# Nanobody substitutions against a TonB-dependent receptor plug domain

The target was a TonB-dependent receptor plug domain-containing protein from Flavobacteriaceae, possibly just one domain of it.

Target sequence: MSCKSQQDGVIIESAKQPNNEVSNLKVEIPLSDYLRQLSGVTVRGSGDDISIRVRSGGNSLVMSSEPLFLINGNQFNGSFNELTGIISTADIKSVQVYKDASDTSFYGVRGANGVISIKLK

Starting nanobody (VHH) sequence: QVQLVESGGGLVQPGGSLRLSCAASGSISRMNLIGWYRQAPGEQRESVASMNRRGITFYADSVKGRFTISRDNAKNTVALQMNSLKPEDTAVYYCHAFRIERGDSNDYWGQGTQVTVSS

Predicted structure:
């Protein structure tokens, strides 16, 4: 029995990280749709009532609170809905999620629900 | 640099009202987001109410229907009307502004004003 389908691209990059980053975002696609593509990110709701959750690397349950959002490395203290009211998908260079304690511990308790880092063009 | 100064905090009975005001030394009309955060002892600072440049408001679920944020760009002030206050609203309330500049972003915080809801 052959496993060659798992060797293509996957083996080369068996050390490759989970898909935790997206870039080249298009203005016609909502940020929430891009976030839905990130590993461990759950998007619920629609319109003006969207909530984002991140599964902790050491926790199998979806977290009860929204993650910490960063804009250009600066902590954004608001909700996802506040965030989308001040930035456009067209202005985003990349979005990256951090789920593991090794990546989020720098932010202390504020990083306990995961961290979503947004870099602007 | 923008300086933010809060006023209007104090001691009030449950069910009472307070109006917080925040005066800014710079133009608040250029802030992407301006509003109020609070921090109770032992807790993280949390957003209470905010308003973006287009006047769209956001409220924490725990305060919806009880708190109203307003802004006066000409006077460079933002206010928080707090009605039907509860003991769990007890916290230091901070005026906050957030500005995105080319390649950077900045938070501006006031010194805070204490709100205590106690019988």
């Amino acid at each position: 029995m052959s496993c060659k389908s798992q060797q293509d691209g996957v083996i080369i990059e068996s050390a490759k990280q989970p898909n935790n980053e997206v870039s080249n975002l298009k203005v016609e696609i909502p940020l929430s749709d891009y976030l839905r593509q990130l590993s461990g990110v759950t998007v619920r709701g629609s319109g003006d009532d969207i909530s984002i959750r991140v599964r902790s690397g050491g926790n199998s349950l979806v977290m009860s609170s929204e993650p910490l959002f960063l804009i250009n490395g600066n902590q954004f203290n608001g909700s996802f809905n506040e965030l989308t009211g001040i930035i456009s998908t067209a202005d985003i260079k990349s979005v990256q999620v951090y789920k593991d304690a090794s990546d989020t511990s720098f932010y202390g308790v504020r990083g306990a629900n995961g961290v979503i880092s947004i870099k602007l063009k | 640099q923008v300086q933010l100064v809060e006023s209007g905090g104090g001691l009030v009975q449950p069910g009472g009202s307070l109006r917080l005001s925040c005066a800014a030394s710079g133009s608040i009309s250029r802030m992407n987001l301006i509003g109020w955060y609070r921090q109770a002892p032992g807790e993280q600072r949390e957003s209470v109410a905010s308003m973006n440049r287009r006047g769209i408001t956001f409220y924490a679920d725990s305060v919806k229907g009880r708190f109203t944020i307003s802004r006066d760009n000409a006077k460079n002030t933002v206010a928080l009307q707090m009605n039907s206050l509860k003991p769990e609203d007890t916290a230091v309330y901070y005026c906050h502004a957030f500005r995105i500049e080319r390649g950077d972003s900045n938070d501006y915080w006031g010194q805070g004003t204490q709100v205590t809801v106690s019988s």

The site combined hydrophobic target residues, including Ile71, Phe76, Ile86 and Leu120, with polar loop residues such as Asn72, Asn74 and Asn77 and a helix carrying Asn81, Glu82 and Gly85. Numbering is sequential along each chain, not an antibody scheme, and all substitutions were in the binder. Every structure and outcome here was predicted by a model, and none was measured.

## 1. Asn52→Ser/Phe58→Ala

In CDR2, Asn52 hydrogen-bonded to the backbone of target Gly85, while Phe58 lay against target Asn81 and Glu82. The pair was flagged for a large predicted affinity loss against the starting design. No reliable pose emerged, perhaps because the shorter side chains could not reach the helix.

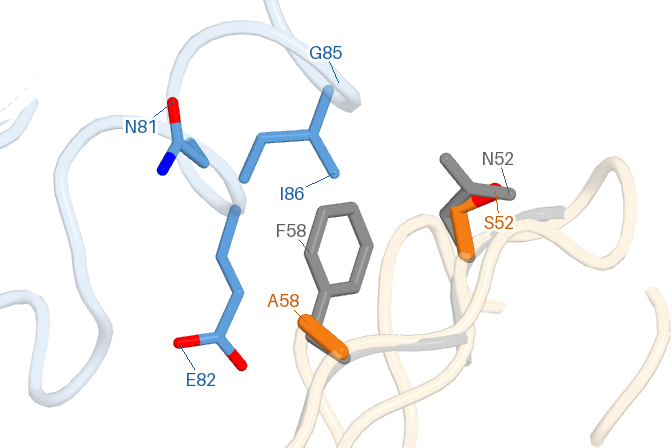
Asn52→Ser/Phe58→Ala overlaid on the earlier pose near target Asn81, Glu82 and Gly85, with old side chains gray, new ones orange and target residues blue. Dashes in these pictures mark polar contacts in a single prediction; the discussion ignores those that don't recur across predictions.

## 2. Leu33→Asn/Gly103→Phe

Leu33 in CDR1 rested on target Phe76 and Ile86, and Gly103 in CDR3 grazed target Asn72. In short, predicted binding was far worse. The model could not place the binder confidently. A polar amide would probably suit that hydrophobic patch poorly, though Phe103 may have contributed.

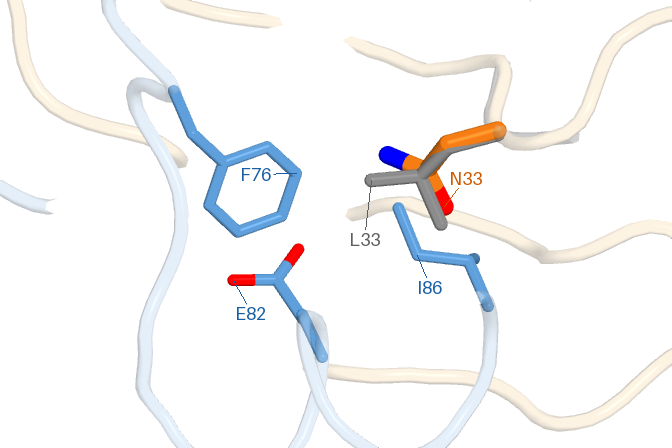
Leu33→Asn overlaid on the earlier pose near target Phe76, Glu82 and Ile86.

## 3. Arg30→Ser/Asp104→Ser

Arg30 in CDR1 had no lasting target contact, and Asp104 in CDR3 only brushed target Asn72. The variant was predicted to bind better than the starting design and became the best design so far. The serines' contacts were much the same, leaving the gain unexplained.

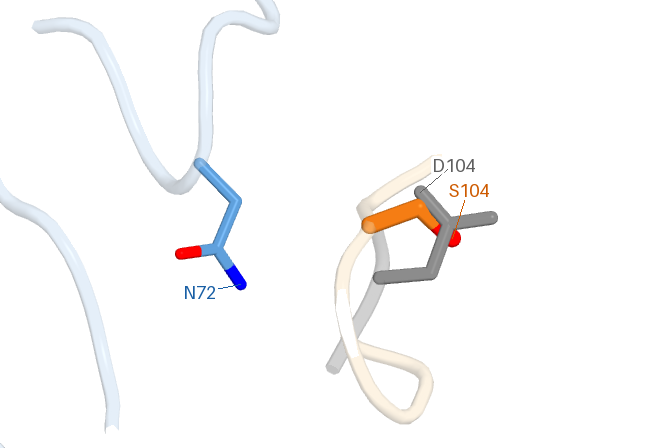
Asp104→Ser beside target Asn72.

## 4. Phe58→Leu/Gly103→Phe

Phe58 covered target Asn81 and Glu82, while Gly103 skimmed target Asn72. Predicted affinity decreased relative to the best design so far. The binder took a different pose, with Leu58 against target Glu28 and Phe103 touching target Asn19 and forming a backbone-to-backbone hydrogen bond with target Gln17. Either substitution might have disfavored the original fit.

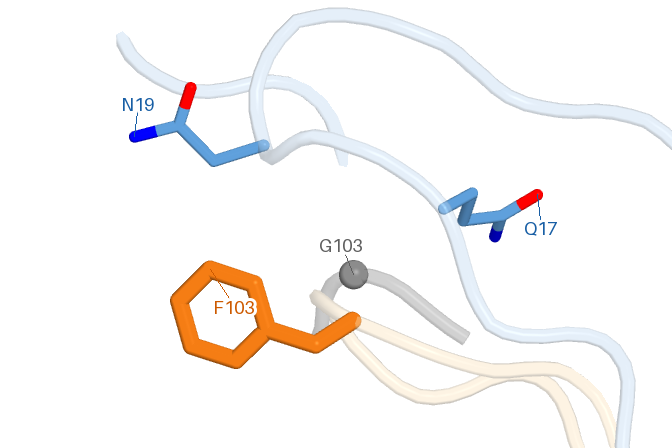
Gly103→Phe near target Gln17 and Asn19, with the old binder overlaid on the new pose.

## 5. Phe98→His/Asn106→Ile

In CDR3, Phe98 sat among target Ile71, Phe76 and Ile86, and Asn106 lightly touched target Asn74. The prediction flagged a large affinity loss. The pose was uncertain, possibly because histidine was too polar for that hydrophobic cluster.

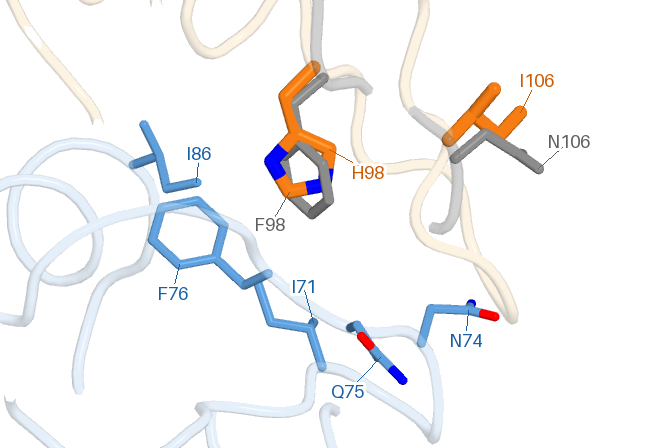
Phe98→His/Asn106→Ile near target Ile71, Asn74, Phe76 and Ile86.

## 6. Leu33→Tyr/Gly103→Ser

Leu33 contacted target Phe76, Glu82 and Ile86, with Gly103 at the fringe of target Asn72. Modelled binding was, in a phrase, much worse. No dependable pose was found, and tyrosine may have been too bulky for leucine's space.

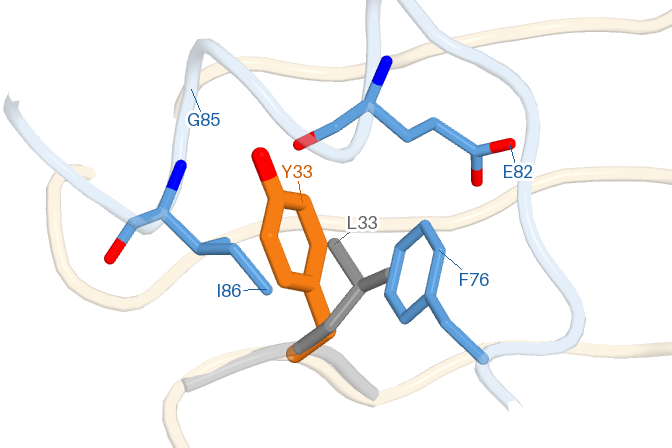
Leu33→Tyr overlaid on the earlier pose near target Phe76, Glu82 and Ile86.

## 7. Gly103→Asp/Ser105→Ala

Gly103 grazed target Asn72, while Ser105 hydrogen-bonded to target Asn74 and the backbone of target Ile71. This variant was expected to bind more strongly than the best design so far, and replaced it.

Asp103 remained peripheral. Ala105 kept a backbone hydrogen bond to target Asn74 and nestled against it, and binder Ile100 gained contact with target Ile71. The serine hydroxyl was evidently dispensable, and removing it may have let the loop settle closer.

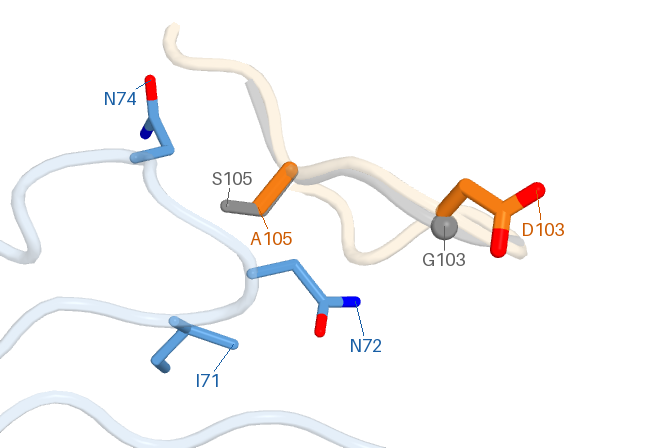
Gly103→Asp/Ser105→Ala near target Ile71, Asn72 and Asn74.

## 8. Asp103→Asn/Asp107→Leu

Asp103 brushed target Asn72, and Asp107, also in CDR3, hydrogen-bonded to target Asn74. Computed affinity fell sharply below the best design so far. The binder had no convincing placement, perhaps because leucine's side chain could not hydrogen-bond to this polar loop.

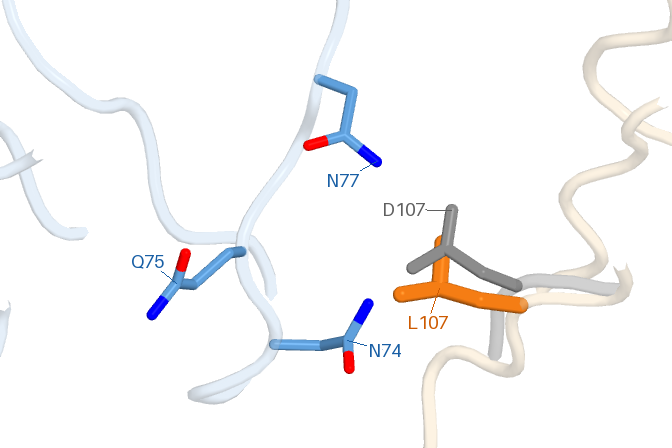
Asp107→Leu overlaid on the earlier pose near target Asn74, Gln75 and Asn77.

## 9. Phe58→Tyr/Glu101→Leu

Phe58 lay on target Asn81 and Glu82, and Glu101 in CDR3 made glancing contact with target Asn72. The pair was flagged for a predicted affinity gain and was carried forward. Tyr58 preserved the ring's contacts, while the backbone of Leu101 hydrogen-bonded to target Asn72. That bond or tyrosine's added hydroxyl could have helped.

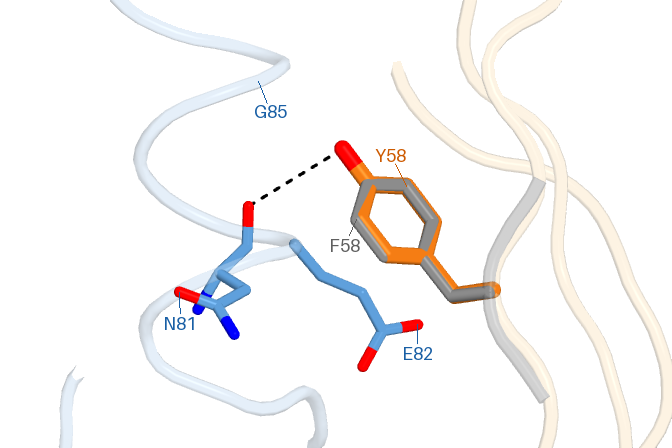
Phe58→Tyr near target Asn81, Glu82 and Gly85.

## 10. Arg54→Pro/Tyr58→Leu

Arg54 in CDR2 skimmed target Gly85, and Tyr58 covered target Asn81 and Glu82. The predicted verdict on binding was far worse. No pose could be trusted. Proline may have distorted CDR2, and leucine lacked a flat ring to lay against the helix.

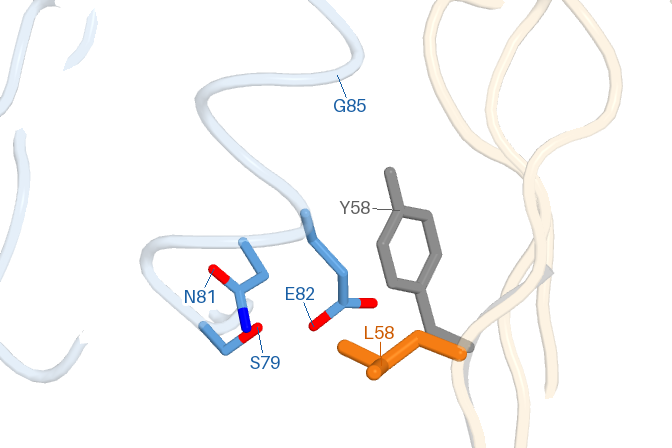
Tyr58→Leu overlaid on the earlier pose near target Asn81, Glu82 and Gly85.

## 11. Leu33→Thr/Leu101→Phe

Leu33 touched target Phe76, Glu82 and Ile86, and Leu101 bonded through its backbone to target Asn72. The variant was predicted to bind far less well than the best design so far. Its placement was unresolved. Threonine, shorter and more polar, may have left the hydrophobic patch underfilled.

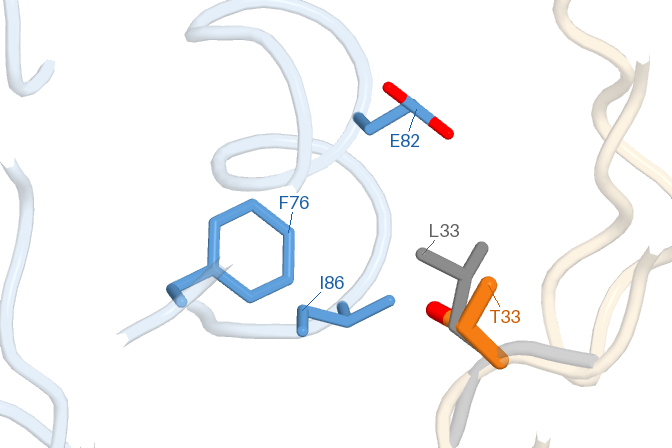
Leu33→Thr overlaid on the earlier pose near target Phe76, Glu82 and Ile86.

## 12. Tyr58→Phe/Ala105→Gly

Tyr58 rested on target Asn81 and Glu82, and Ala105 on target Asn74. Modelled affinity decreased relative to the best design so far.

Phe58 kept the helix contacts, but Gly105 hardly reached target Asn74. Binder Ile100 lost target Ile71 and Leu120, and binder Leu101 lost its bond to target Asn72. This suggested that flexible glycine had loosened CDR3, although its effect was not isolated.

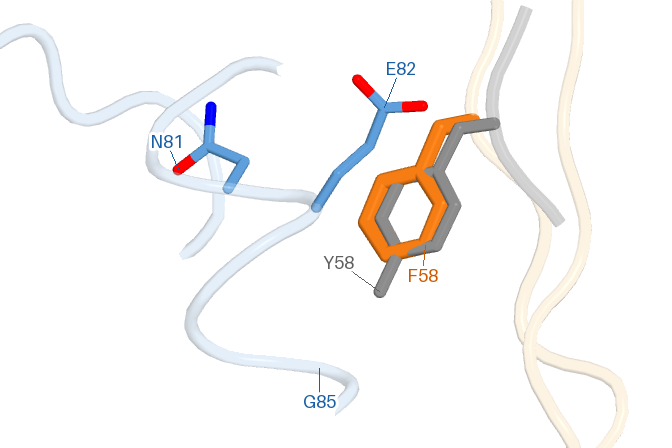
Tyr58→Phe near target Asn81, Glu82 and Gly85.

## 13. Tyr58→Ser/Ile100→Tyr

Tyr58 lay along target Asn81 and Glu82, while Ile100 in CDR3 met target Ile71 and Leu120. A large predicted affinity loss was flagged. The model settled on no clear pose. Serine removed the ring from the helix, and Tyr100 may have crowded an aliphatic patch.

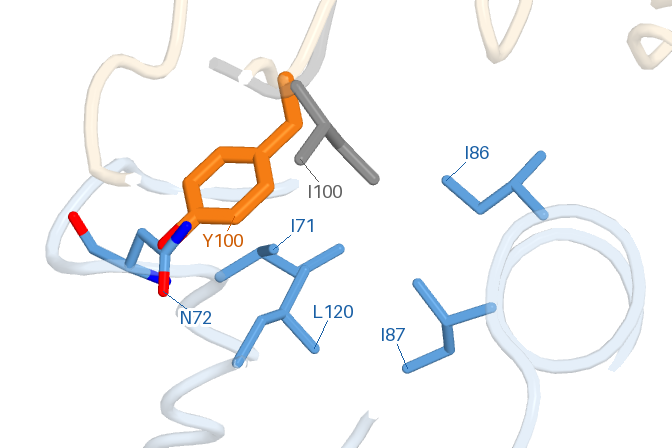
Ile100→Tyr overlaid on the earlier pose near target Ile71, Ile86 and Leu120.

## 14. Phe98→Leu/Asp107→Phe

Phe98 contacted target Ile71, Phe76 and Ile86, and Asp107 hydrogen-bonded to target Asn74. Put briefly, expected binding was much worse. With no reliable pose, plausible causes were poorer filling of the hydrophobic cluster and the loss of a polar partner for the loop.

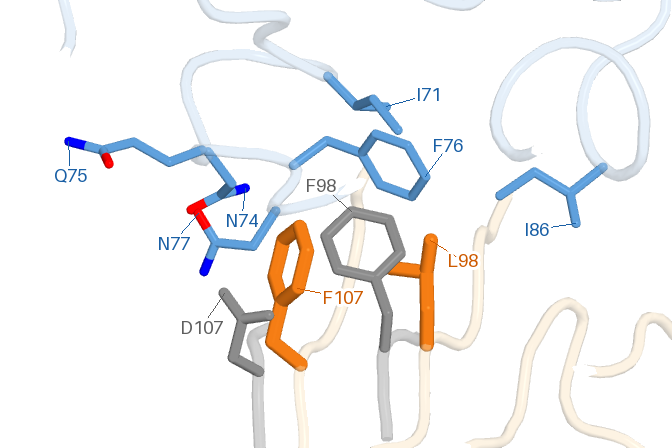
Phe98→Leu/Asp107→Phe near target Ile71, Asn74, Phe76 and Ile86.

## 15. Leu33→Pro/Phe98→Trp

Leu33 and Phe98 both touched target Phe76 and Ile86, with Leu33 also reaching target Glu82 and Phe98 target Ile71. The variant was computed to bind far more weakly than the best design so far. Its pose was doubtful. Proline may have strained CDR1, and tryptophan may have been too large.

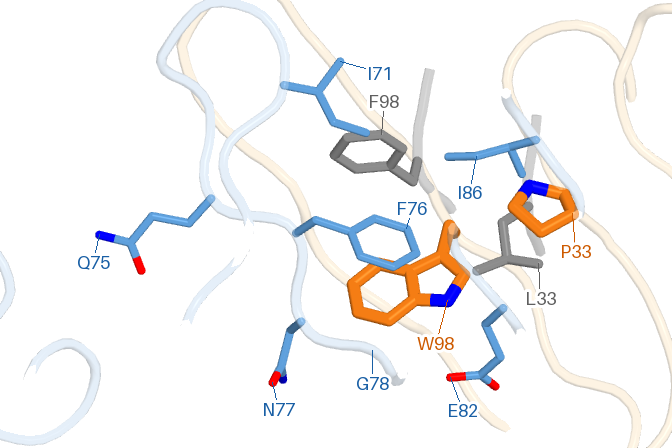
Leu33→Pro/Phe98→Trp near target Ile71, Phe76, Glu82 and Ile86.

## 16. Arg54→Glu/Tyr58→Ser

Arg54 grazed target Gly85, and Tyr58 spanned target Asn81 and Glu82. Predicted affinity dropped far below the best design so far. Glu54 still grazed target Gly85, but Ser58 reached only target Glu82, which binder Leu33 no longer touched. Reduced helix coverage was a likely cause, perhaps compounded by the charge reversal.

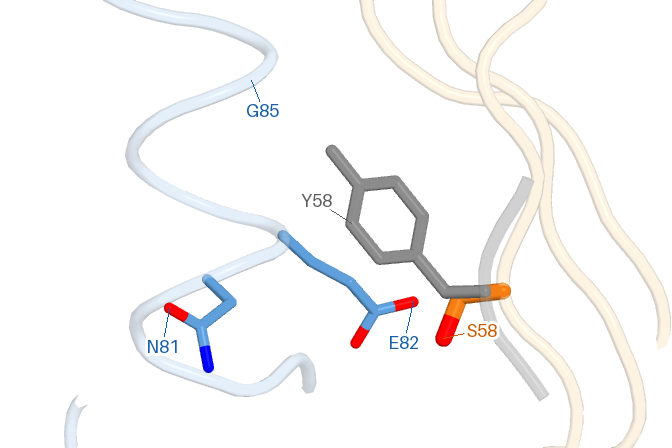
Tyr58→Ser near target Asn81, Glu82 and Gly85.

## 17. Arg54→Leu/Phe98→Leu

Arg54 brushed target Gly85, while Phe98 sat against target Ile71, Phe76 and Ile86. The model flagged a large affinity loss. It gave no credible pose, as with the earlier Leu98 variant, suggesting that hydrophobicity without phenylalanine's shape was insufficient.

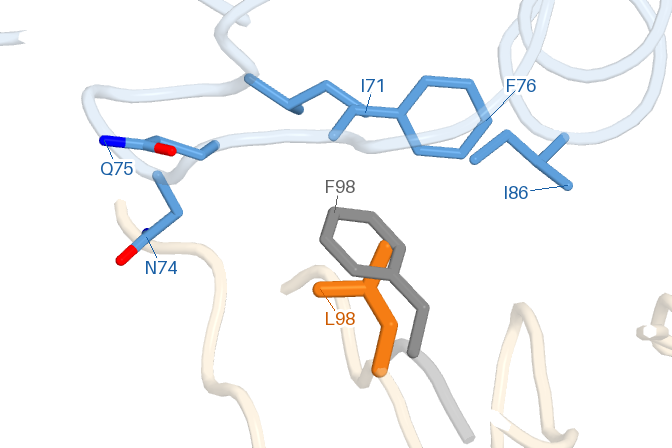
Phe98→Leu near target Ile71, Phe76 and Ile86.

## 18. Asp103→Leu/Asp107→His

Asp103 skimmed target Asn72, and Asp107 hydrogen-bonded to target Asn74. In a word, predicted binding was worse. Leu103 stayed peripheral, while His107 bonded to the backbone of target Gln75 and leaned on target Asn77. Binder framework Tyr37 lost its hydrogen bond to that asparagine's backbone, perhaps crowded by the ring.

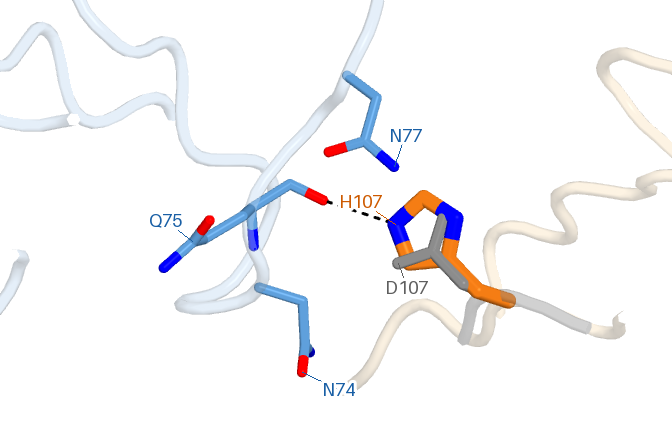
Asp107→His near target Asn74, Gln75 and Asn77.

## 19. Asn106→Val/Asp107→Asn

Asn106 lightly touched target Asn74, to which Asp107 hydrogen-bonded. The variant was predicted to bind more strongly than the best design so far and was kept. Val106 made no persistent contact, while Asn107 bonded to the backbone of target Gln75. Unlike charged aspartate, its amide can donate to a backbone carbonyl, which may have helped, though valine's share was unknown.

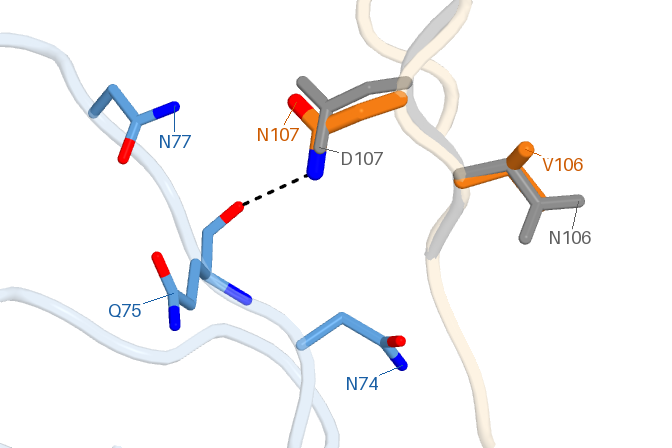
Asn106→Val/Asp107→Asn near target Asn74, Gln75 and Asn77.

## What the predictions favor

Design 19 was the overall best, with a confidently modelled interface and far better predicted binding than the start. It carried Arg30→Ser/Phe58→Tyr/Glu101→Leu/Gly103→Asp/Asp104→Ser/Ser105→Ala/Asn106→Val/Asp107→Asn.

Final sequence: QVQLVESGGGLVQPGGSLRLSCAASGSISSMNLIGWYRQAPGEQRESVASMNRRGITYYADSVKGRFTISRDNAKNTVALQMNSLKPEDTAVYYCHAFRILRDSAVNYWGQGTQVTVSS

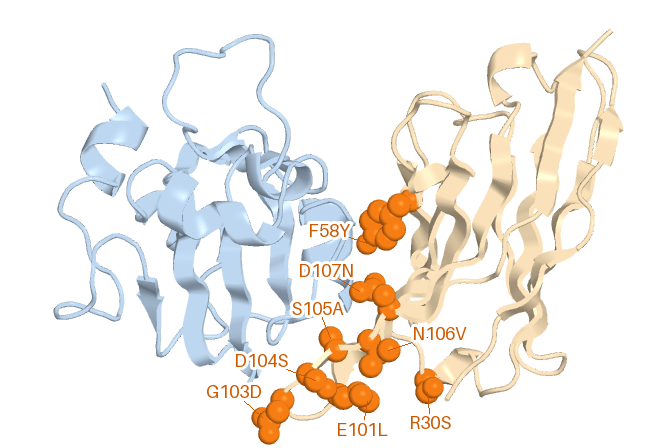
The whole final complex, with the target pale blue, the binder pale orange and side chains that differ from the start as orange spheres.

Substitutions always came in pairs, so these preferences are inferences. The predictions favored a closely fitted hydrophobic center: binder Leu33 and Phe98 against target Phe76 and Ile86, and binder Ile100 against target Ile71 and Leu120.

On the target helix, they favored an aromatic ring at binder position 58. In the final design, Tyr58 also hydrogen-bonded to the backbone of target Asn81, alongside bonds from binder Ser50 to target Glu82 and binder Asn52 to the backbone of target Gly85.

Along the target's polar loop, they favored backbone hydrogen bonds from binder positions 101 and 104 to target Asn72 and from binder Ala105 to target Asn74. A compact polar side chain, such as asparagine, suited binder position 107.

The predictions disfavored binders that changed size or polarity at 33, 98 or 100, lost the ring at 58, had glycine at 105, or put a bulky or hydrophobic side chain at 107.